How does a small helical protein grip a surface where greasy side chains, charged groups and exposed backbone lie side by side? That is the problem posed by this site on UPF0225 protein JT06_04395, from Desulfobulbaceae. Covering nonpolar surface is generally favorable, but any polar group stripped of water needs a new partner.

Target sequence: MADGRAAEPAPCPCGSGGTYTACCRPLITGEIVAGSALALMRSRYCAYCLGETDYILSTWAPATRPAAIGPEQAKVRWLGLEIHGCREGTENDDRGEVEFSATYRVDGHCFTLRETSRFIRSAGRWFYLDGTCGTTRAKPARNKPCPCGSGKKYKHCCHR

The starting design is a 74-residue minibinder that meets the site mainly through its first two helices.

Starting sequence: QSLADRIIDRFIERFSSEMSNPEFQFPFFKLISFLNEVVEKKGGEEFLEELLEKIDELSPEEVVEKLKEWLENQ

All structures here are predicted, and every gain or loss in binding comes from a computational model's assessment of them, with nothing measured. Each design makes one or two changes to the binder that is the running best and is compared with it.

## Design 1: Positions 26 and 29

What happens with asparagine in place of Phe26 and valine in place of Phe29, both on the second helix?

Result: The design comes out ahead in the prediction and becomes the running best. Phe26 lay against the target's Ile69, Gly70 and Gln73, whereas Asn26 hydrogen bonds to the Ile69 backbone. Val29 keeps the target's Glu72 and Val106, adds Lys75, and gives up Gln73, Val76 and Tyr104. The new bond may repay the lost aromatic surface, but neither change can be credited alone.

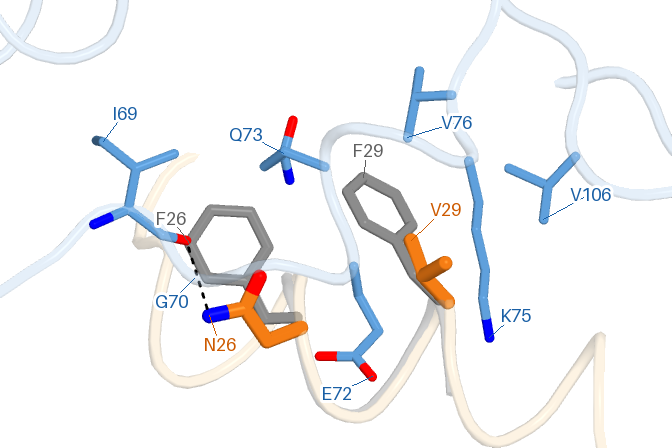
Asparagine in place of Phe26 and valine in place of Phe29 near target Ile69, Glu72 and Val106, with old side chains gray, new ones orange and target residues blue. Throughout, dashed lines are the polar contacts of just the one model drawn; the text follows the consensus of the predictions, so the two can differ.

## Design 2: Position 32

Does asparagine in place of Ile32 suit the second helix?

Result: In the prediction, it comes out far behind. Ile32 nestles against the target's Val106, His109 and Phe111, a largely nonpolar patch that probably offers an amide little in exchange for its water. The variant cannot be placed reliably, so its own contacts are unknown.

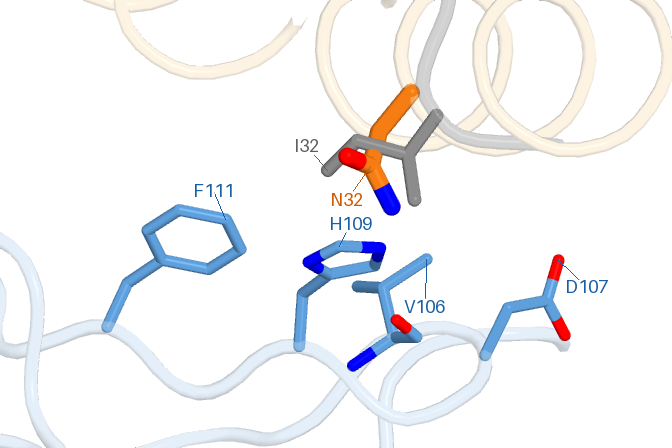
Asparagine in place of Ile32, laid onto the earlier pose beside target Val106, His109 and Phe111.

## Design 3: Positions 16 and 36

What about glycine in place of Ser16 on the first helix, with aspartate in place of Asn36 on the second?

Result: This pair comes out ahead in the prediction, and both changes carry forward. Ser16 rested on the target's Gly134 and Thr135, while Gly16 hydrogen bonds to Thr135 through its backbone, perhaps because it can approach more closely. Binder Ile12 also takes over from Met19 against that threonine. Asp36 loses a bond to the backbone of target Asp107 and sits near its like charge, but bonds to target His109. Either change could account for the gain.

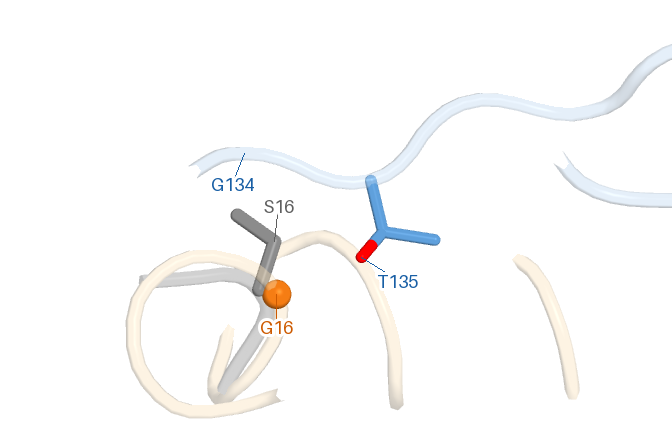
Glycine in place of Ser16, beside target Gly134 and Thr135.

## Design 4: Positions 20 and 29

How does the binder fare with alanine in place of Ser20, in the loop between the helices, and leucine in place of Val29?

Result: The prediction is about level, so the running best stands. Ala20 settles against target Glu115, which serine only grazed. Leu29 trades the target's Lys75 for Gln73 and Val76, while binder Gly16 loses its hydrogen bond. The gains and losses may cancel.

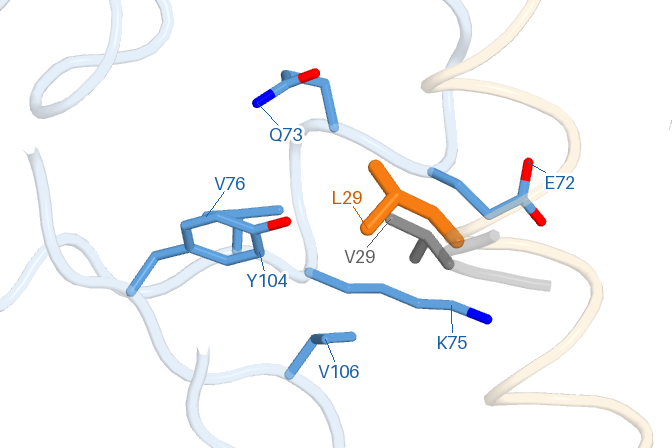
Leucine in place of Val29, among target Glu72, Gln73, Val76 and Val106.

## Design 5: Positions 12 and 20

What follows from glutamine in place of Ile12 on the first helix and arginine in place of Ser20?

Result: The design comes out far behind in the prediction. Ile12 covered the target's Phe111 and Thr135, but Gln12 meets Thr136 instead, and Arg20, like serine, only skims the surface. The binder shifts, forming new backbone bonds while losing its contact with target Pro66. Removing nonpolar cover from Phe111 is a plausible cause, though arginine may contribute.

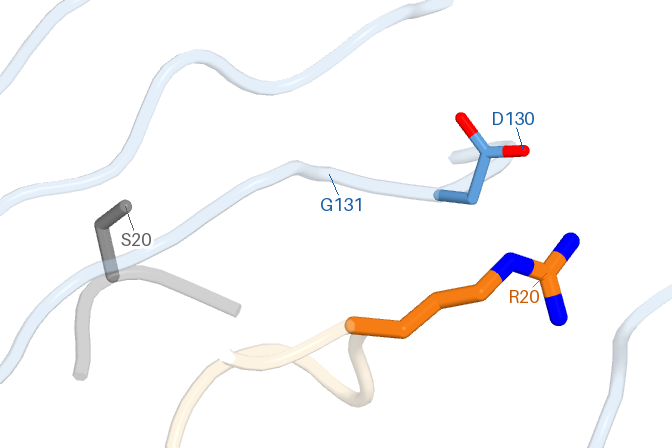
Arginine in place of Ser20 near target Asp130 and Gly131, with the old binder laid onto the new pose.

## Design 6: Position 16

What does leucine in place of Gly16 do?

Result: It puts the design far behind in the prediction. Leu16 lies against target Thr135 and bonds to it backbone to backbone. Farther away, however, binder Pro22 leaves target Pro66, and binder Asn26 loses its bond to target Ile69. A bulky residue here seems to win local contact at the expense of the second helix's fit.

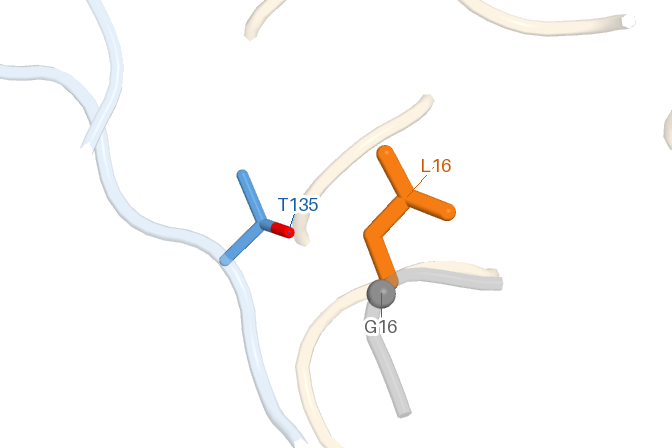
Leucine in place of Gly16, next to target Thr135.

## Design 7: Positions 9 and 17

How does the first helix take serine in place of Asp9 and glutamate in place of Ser17?

Result: The pair comes out far behind in the prediction. Asp9's salt bridge with target Arg137 becomes a hydrogen bond from neutral serine, while position 17 still hardly reaches the target. The binder's Gly16 and Asn26 also lose their hydrogen bonds. The missing charge pair is a likely cost, but the glutamate cannot be ruled out.

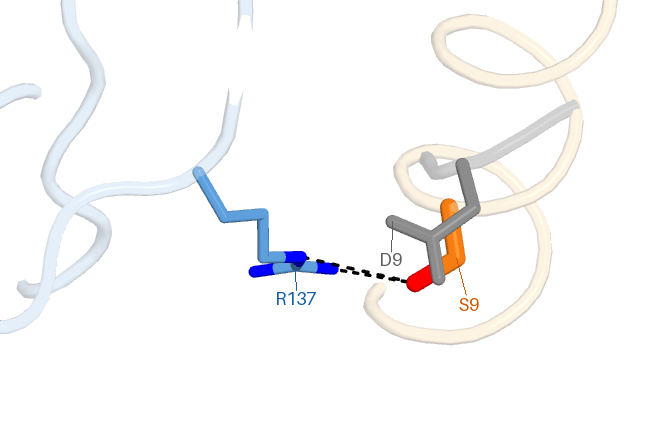
Serine in place of Asp9, beside target Arg137.

## Design 8: Position 25

What comes of phenylalanine in place of Gln25, early in the second helix?

Result: This change comes out ahead in the prediction and joins the running best. Gln25 merely brushed the target's Gln73, Trp78 and Tyr104, whereas Phe25 sits against Gln73, Val76 and Tyr104. The gain belongs to this one change, probably because the ring buries nonpolar surface that glutamine left unused.

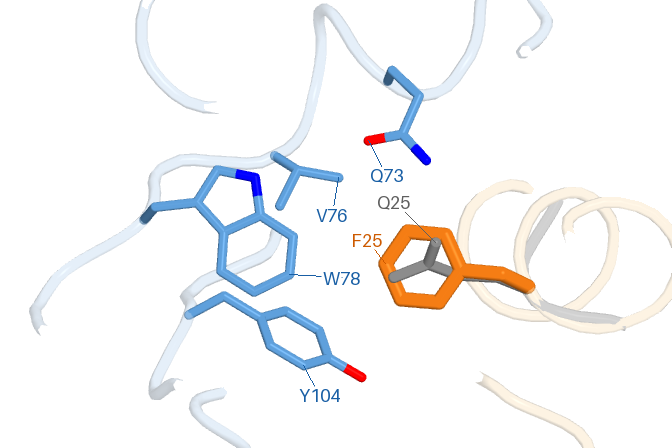
Phenylalanine in place of Gln25, among target Gln73, Val76, Trp78 and Tyr104.

## Design 9: Positions 17 and 32

Where do asparagine in place of Ser17 and valine in place of Ile32 leave the binder?

Result: It ends up roughly even in the prediction, and neither change is kept. Position 17 stays at the fringe. Val32 reaches the same target residues as isoleucine, Val106, His109 and Phe111, suggesting that a slightly smaller side chain serves if it remains nonpolar.

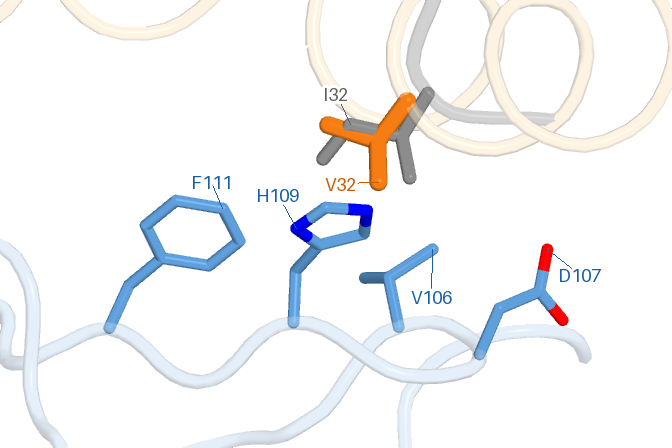
Valine in place of Ile32, facing target Val106, His109 and Phe111.

## Design 10: Position 30

What is the effect of alanine in place of Lys30 on the second helix?

Result: The prediction hardly moves, and lysine stays. Ala30 still touches target Glu72 but cannot form lysine's salt bridge with it, while binder Phe25 picks up target Trp78. The bridge may be worth little, as is common where water competes for the charges.

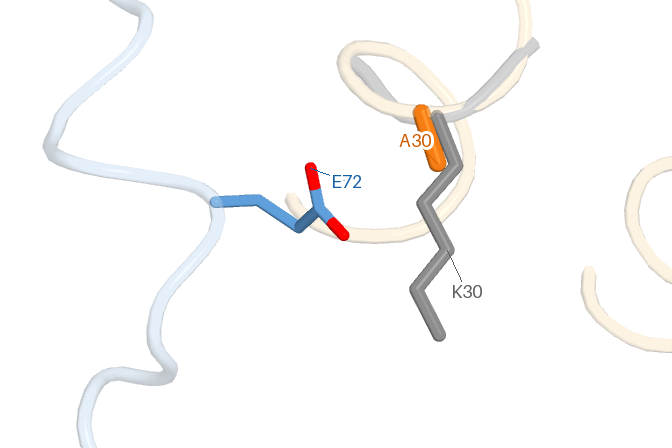
Alanine in place of Lys30, beside target Glu72.

## Design 11: Positions 20 and 39

How about asparagine in place of Ser20, with methionine in place of Val39 on the second helix?

Result: The design comes out about level in the prediction and is set aside. Where serine made only glancing contact, Asn20 hydrogen bonds to the target's Glu115 and Gly131 backbone and leans on Cys133. Neither residue at 39 holds a steady contact. The new bonds may only repay the cost of shedding water.

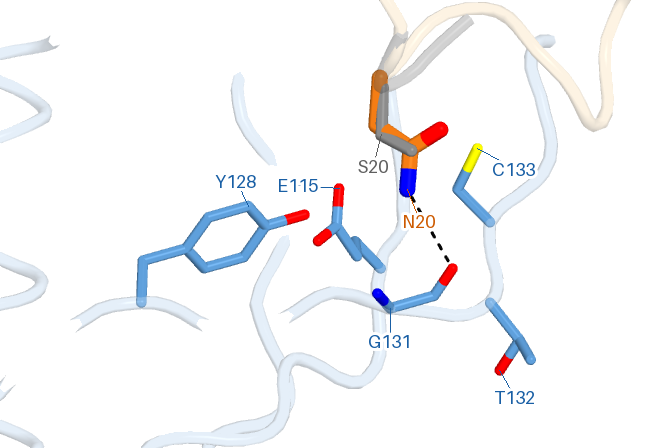
Asparagine in place of Ser20, near target Glu115, Gly131 and Cys133.

## Design 12: Positions 28 and 29

What happens midway along the second helix with leucine in place of Phe28 and isoleucine in place of Val29?

Result: The prediction is close to a tie, leaving the running best unchanged. Leu28 gives up the ring's contact with target Phe111, and Ile29 keeps valine's partners. Gains elsewhere, including a bond from binder Asn26 to target Gln73, may compensate.

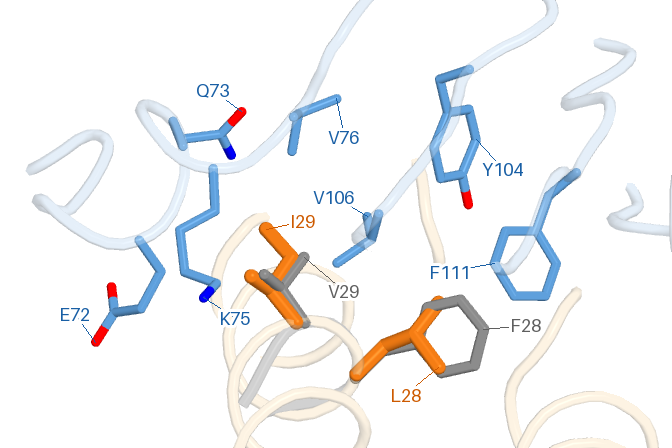
Leucine in place of Phe28 and isoleucine in place of Val29, near target Val76, Val106 and Phe111.

## Design 13: Positions 8 and 36

What do glutamine in place of Ile8, on the first helix, and tyrosine in place of Asp36 bring?

Result: Together they come out far behind in the prediction. Gln8 keeps isoleucine's contacts with the target's Phe111 and Arg137 but loses His109. Tyr36 rests on that histidine and removes the like charge near target Asp107. A polar amide against Phe111 could be costly, as could tyrosine's bulk, and the contacts do not settle which.

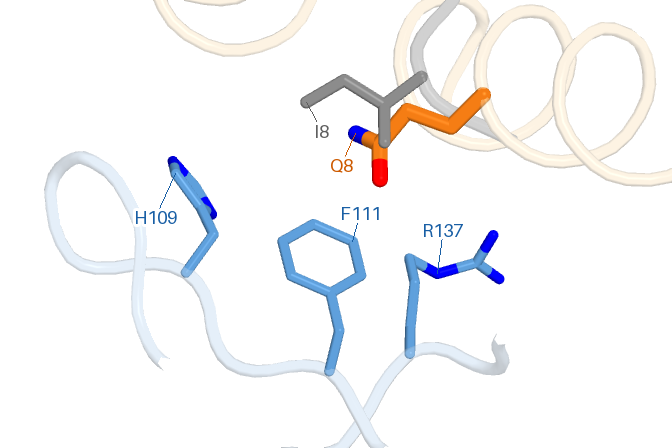
Glutamine in place of Ile8, near target His109, Phe111 and Arg137.

## Design 14: Positions 30 and 32

How do valine in place of Lys30 and serine in place of Ile32 compare with the running best?

Result: They come out far behind in the prediction. Val30 loses the salt bridge to target Glu72, Ser32 no longer reaches target His109, and the binder shifts. Since alanine gave up the same bridge without evident cost, the small polar residue at 32 is the likelier cause.

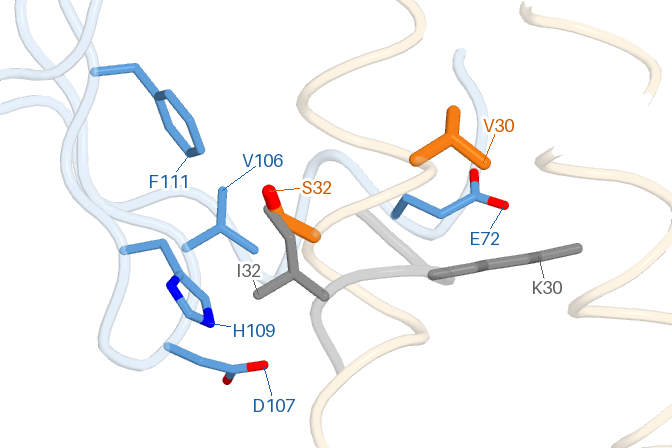
Valine in place of Lys30 and serine in place of Ile32, near target Glu72, Val106, His109 and Phe111.

## Design 15: Position 30

What does arginine in place of Lys30 do?

Result: It comes out about even in the prediction and is not adopted. Arg30 touches target Glu72 without the salt bridge, despite keeping the positive charge. This again suggests that the bridge is dispensable.

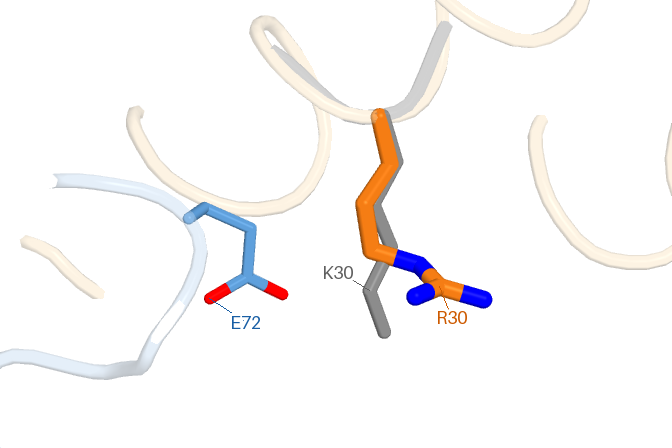
Arginine in place of Lys30, beside target Glu72.

## Design 16: Positions 25 and 30

What follows from asparagine in place of Phe25 and tyrosine in place of Lys30?

Result: In the prediction, this design falls far behind. The binder moves, and Asn25 bonds to the target's Gln73 and meets Tyr48 and Ile69, leaving Val76 and Tyr104. Tyr30 trades the salt bridge for a bond to the backbone of target Gly70. Losing the ring at 25 probably matters, though tyrosine may share the blame.

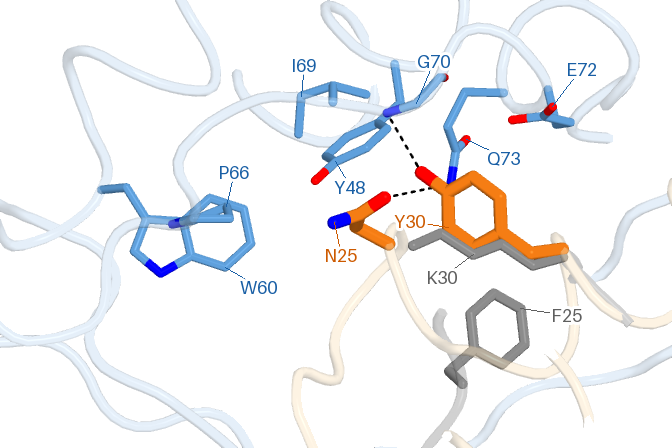
Asparagine in place of Phe25 and tyrosine in place of Lys30 near target Ile69, Gly70 and Gln73, with the old binder laid onto the new pose.

## Design 17: Positions 17 and 22

What about glutamate in place of Ser17, with serine in place of Pro22 at the start of the second helix?

Result: The pair comes out far behind in the prediction. Pro22 sat against the target's Trp60 and Pro66, but Ser22 finds no lasting partner, and binder Asn26 loses its hydrogen bond. Losing proline's nonpolar ring is a reasonable explanation. Still, Glu17, though scarcely in contact, also appeared in design 7 and may carry its own penalty.

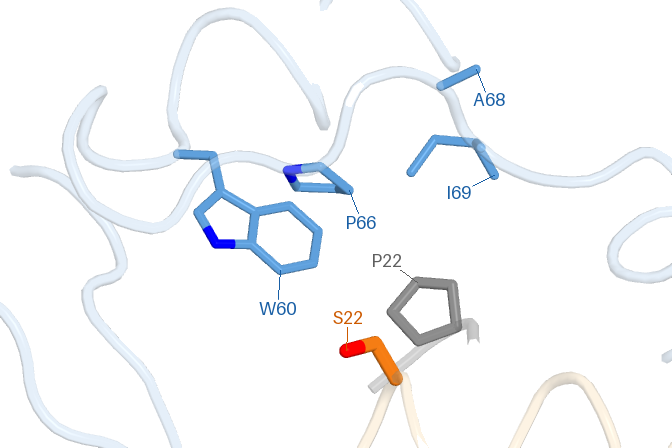
Serine in place of Pro22, near target Trp60 and Pro66.

## Design 18: Positions 16 and 25

How does the binder fare with leucine in place of Gly16 and proline in place of Phe25?

Result: The prediction puts it far behind. Leu16 again lies on target Thr135, Pro25 holds none of phenylalanine's contacts, and the pose shifts. Leucine alone was already very costly, so proline's share is uncertain.

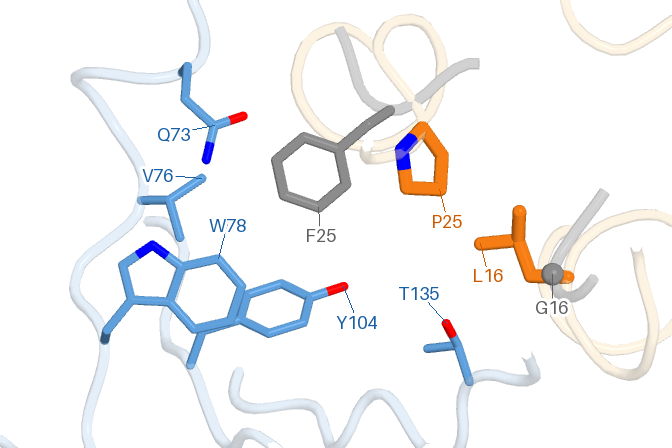
Leucine in place of Gly16 and proline in place of Phe25, near target Val76, Tyr104 and Thr135.

## Design 19: Position 5

What comes of glutamine in place of Asp5, early in the first helix?

Result: The design comes out about level in the prediction, so aspartate stays. Gln5 loses the salt bridge with target Arg137 but lies against it and keeps its own backbone bond to it. Binder Asp9 may supply enough charge pairing.

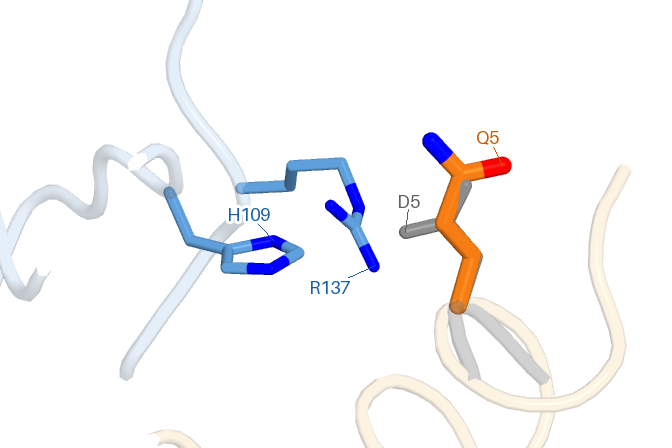
Glutamine in place of Asp5, near target His109 and Arg137.

## What this target wants

The overall best is design 8, which comes out far ahead of the start in the prediction, with a confidently modelled interface. It carries glycine in place of Ser16, phenylalanine in place of Gln25, asparagine in place of Phe26, valine in place of Phe29 and aspartate in place of Asn36.

Final sequence: QSLADRIIDRFIERFGSEMSNPEFFNPFVKLISFLDEVVEKKGGEEFLEELLEKIDELSPEEVVEKLKEWLENQ

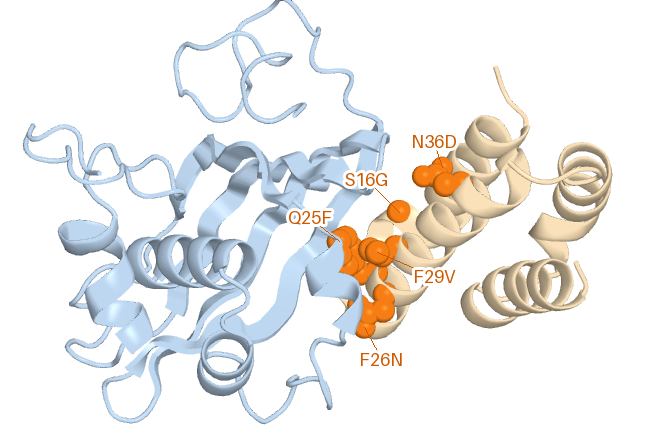
The whole final complex, with the target pale blue, the binder pale orange and side chains that differ from the start as orange spheres.

The clearest lessons come from single changes. The predictions favor phenylalanine at binder position 25, against the target's Val76 and Tyr104, and a branched nonpolar residue at 32, against its Val106, His109 and Phe111. At 16, beside target Thr135, they strongly prefer glycine to leucine.

Paired changes give less certain support for keeping the binder's Ile8 and Ile12 over target Phe111, its Pro22 against target Trp60 and Pro66, and its Asp9 paired with target Arg137. The predictions also favor binder Asn26, bonded to the target's backbone, together with an aliphatic residue at 29.

Binder positions 5, 20 and 30 tolerate some variety, and an extra hydrogen bond or salt bridge there need not improve predicted binding. The predictions argue against polar residues at the nonpolar anchors, bulk at 16 and, more tentatively, glutamate at 17.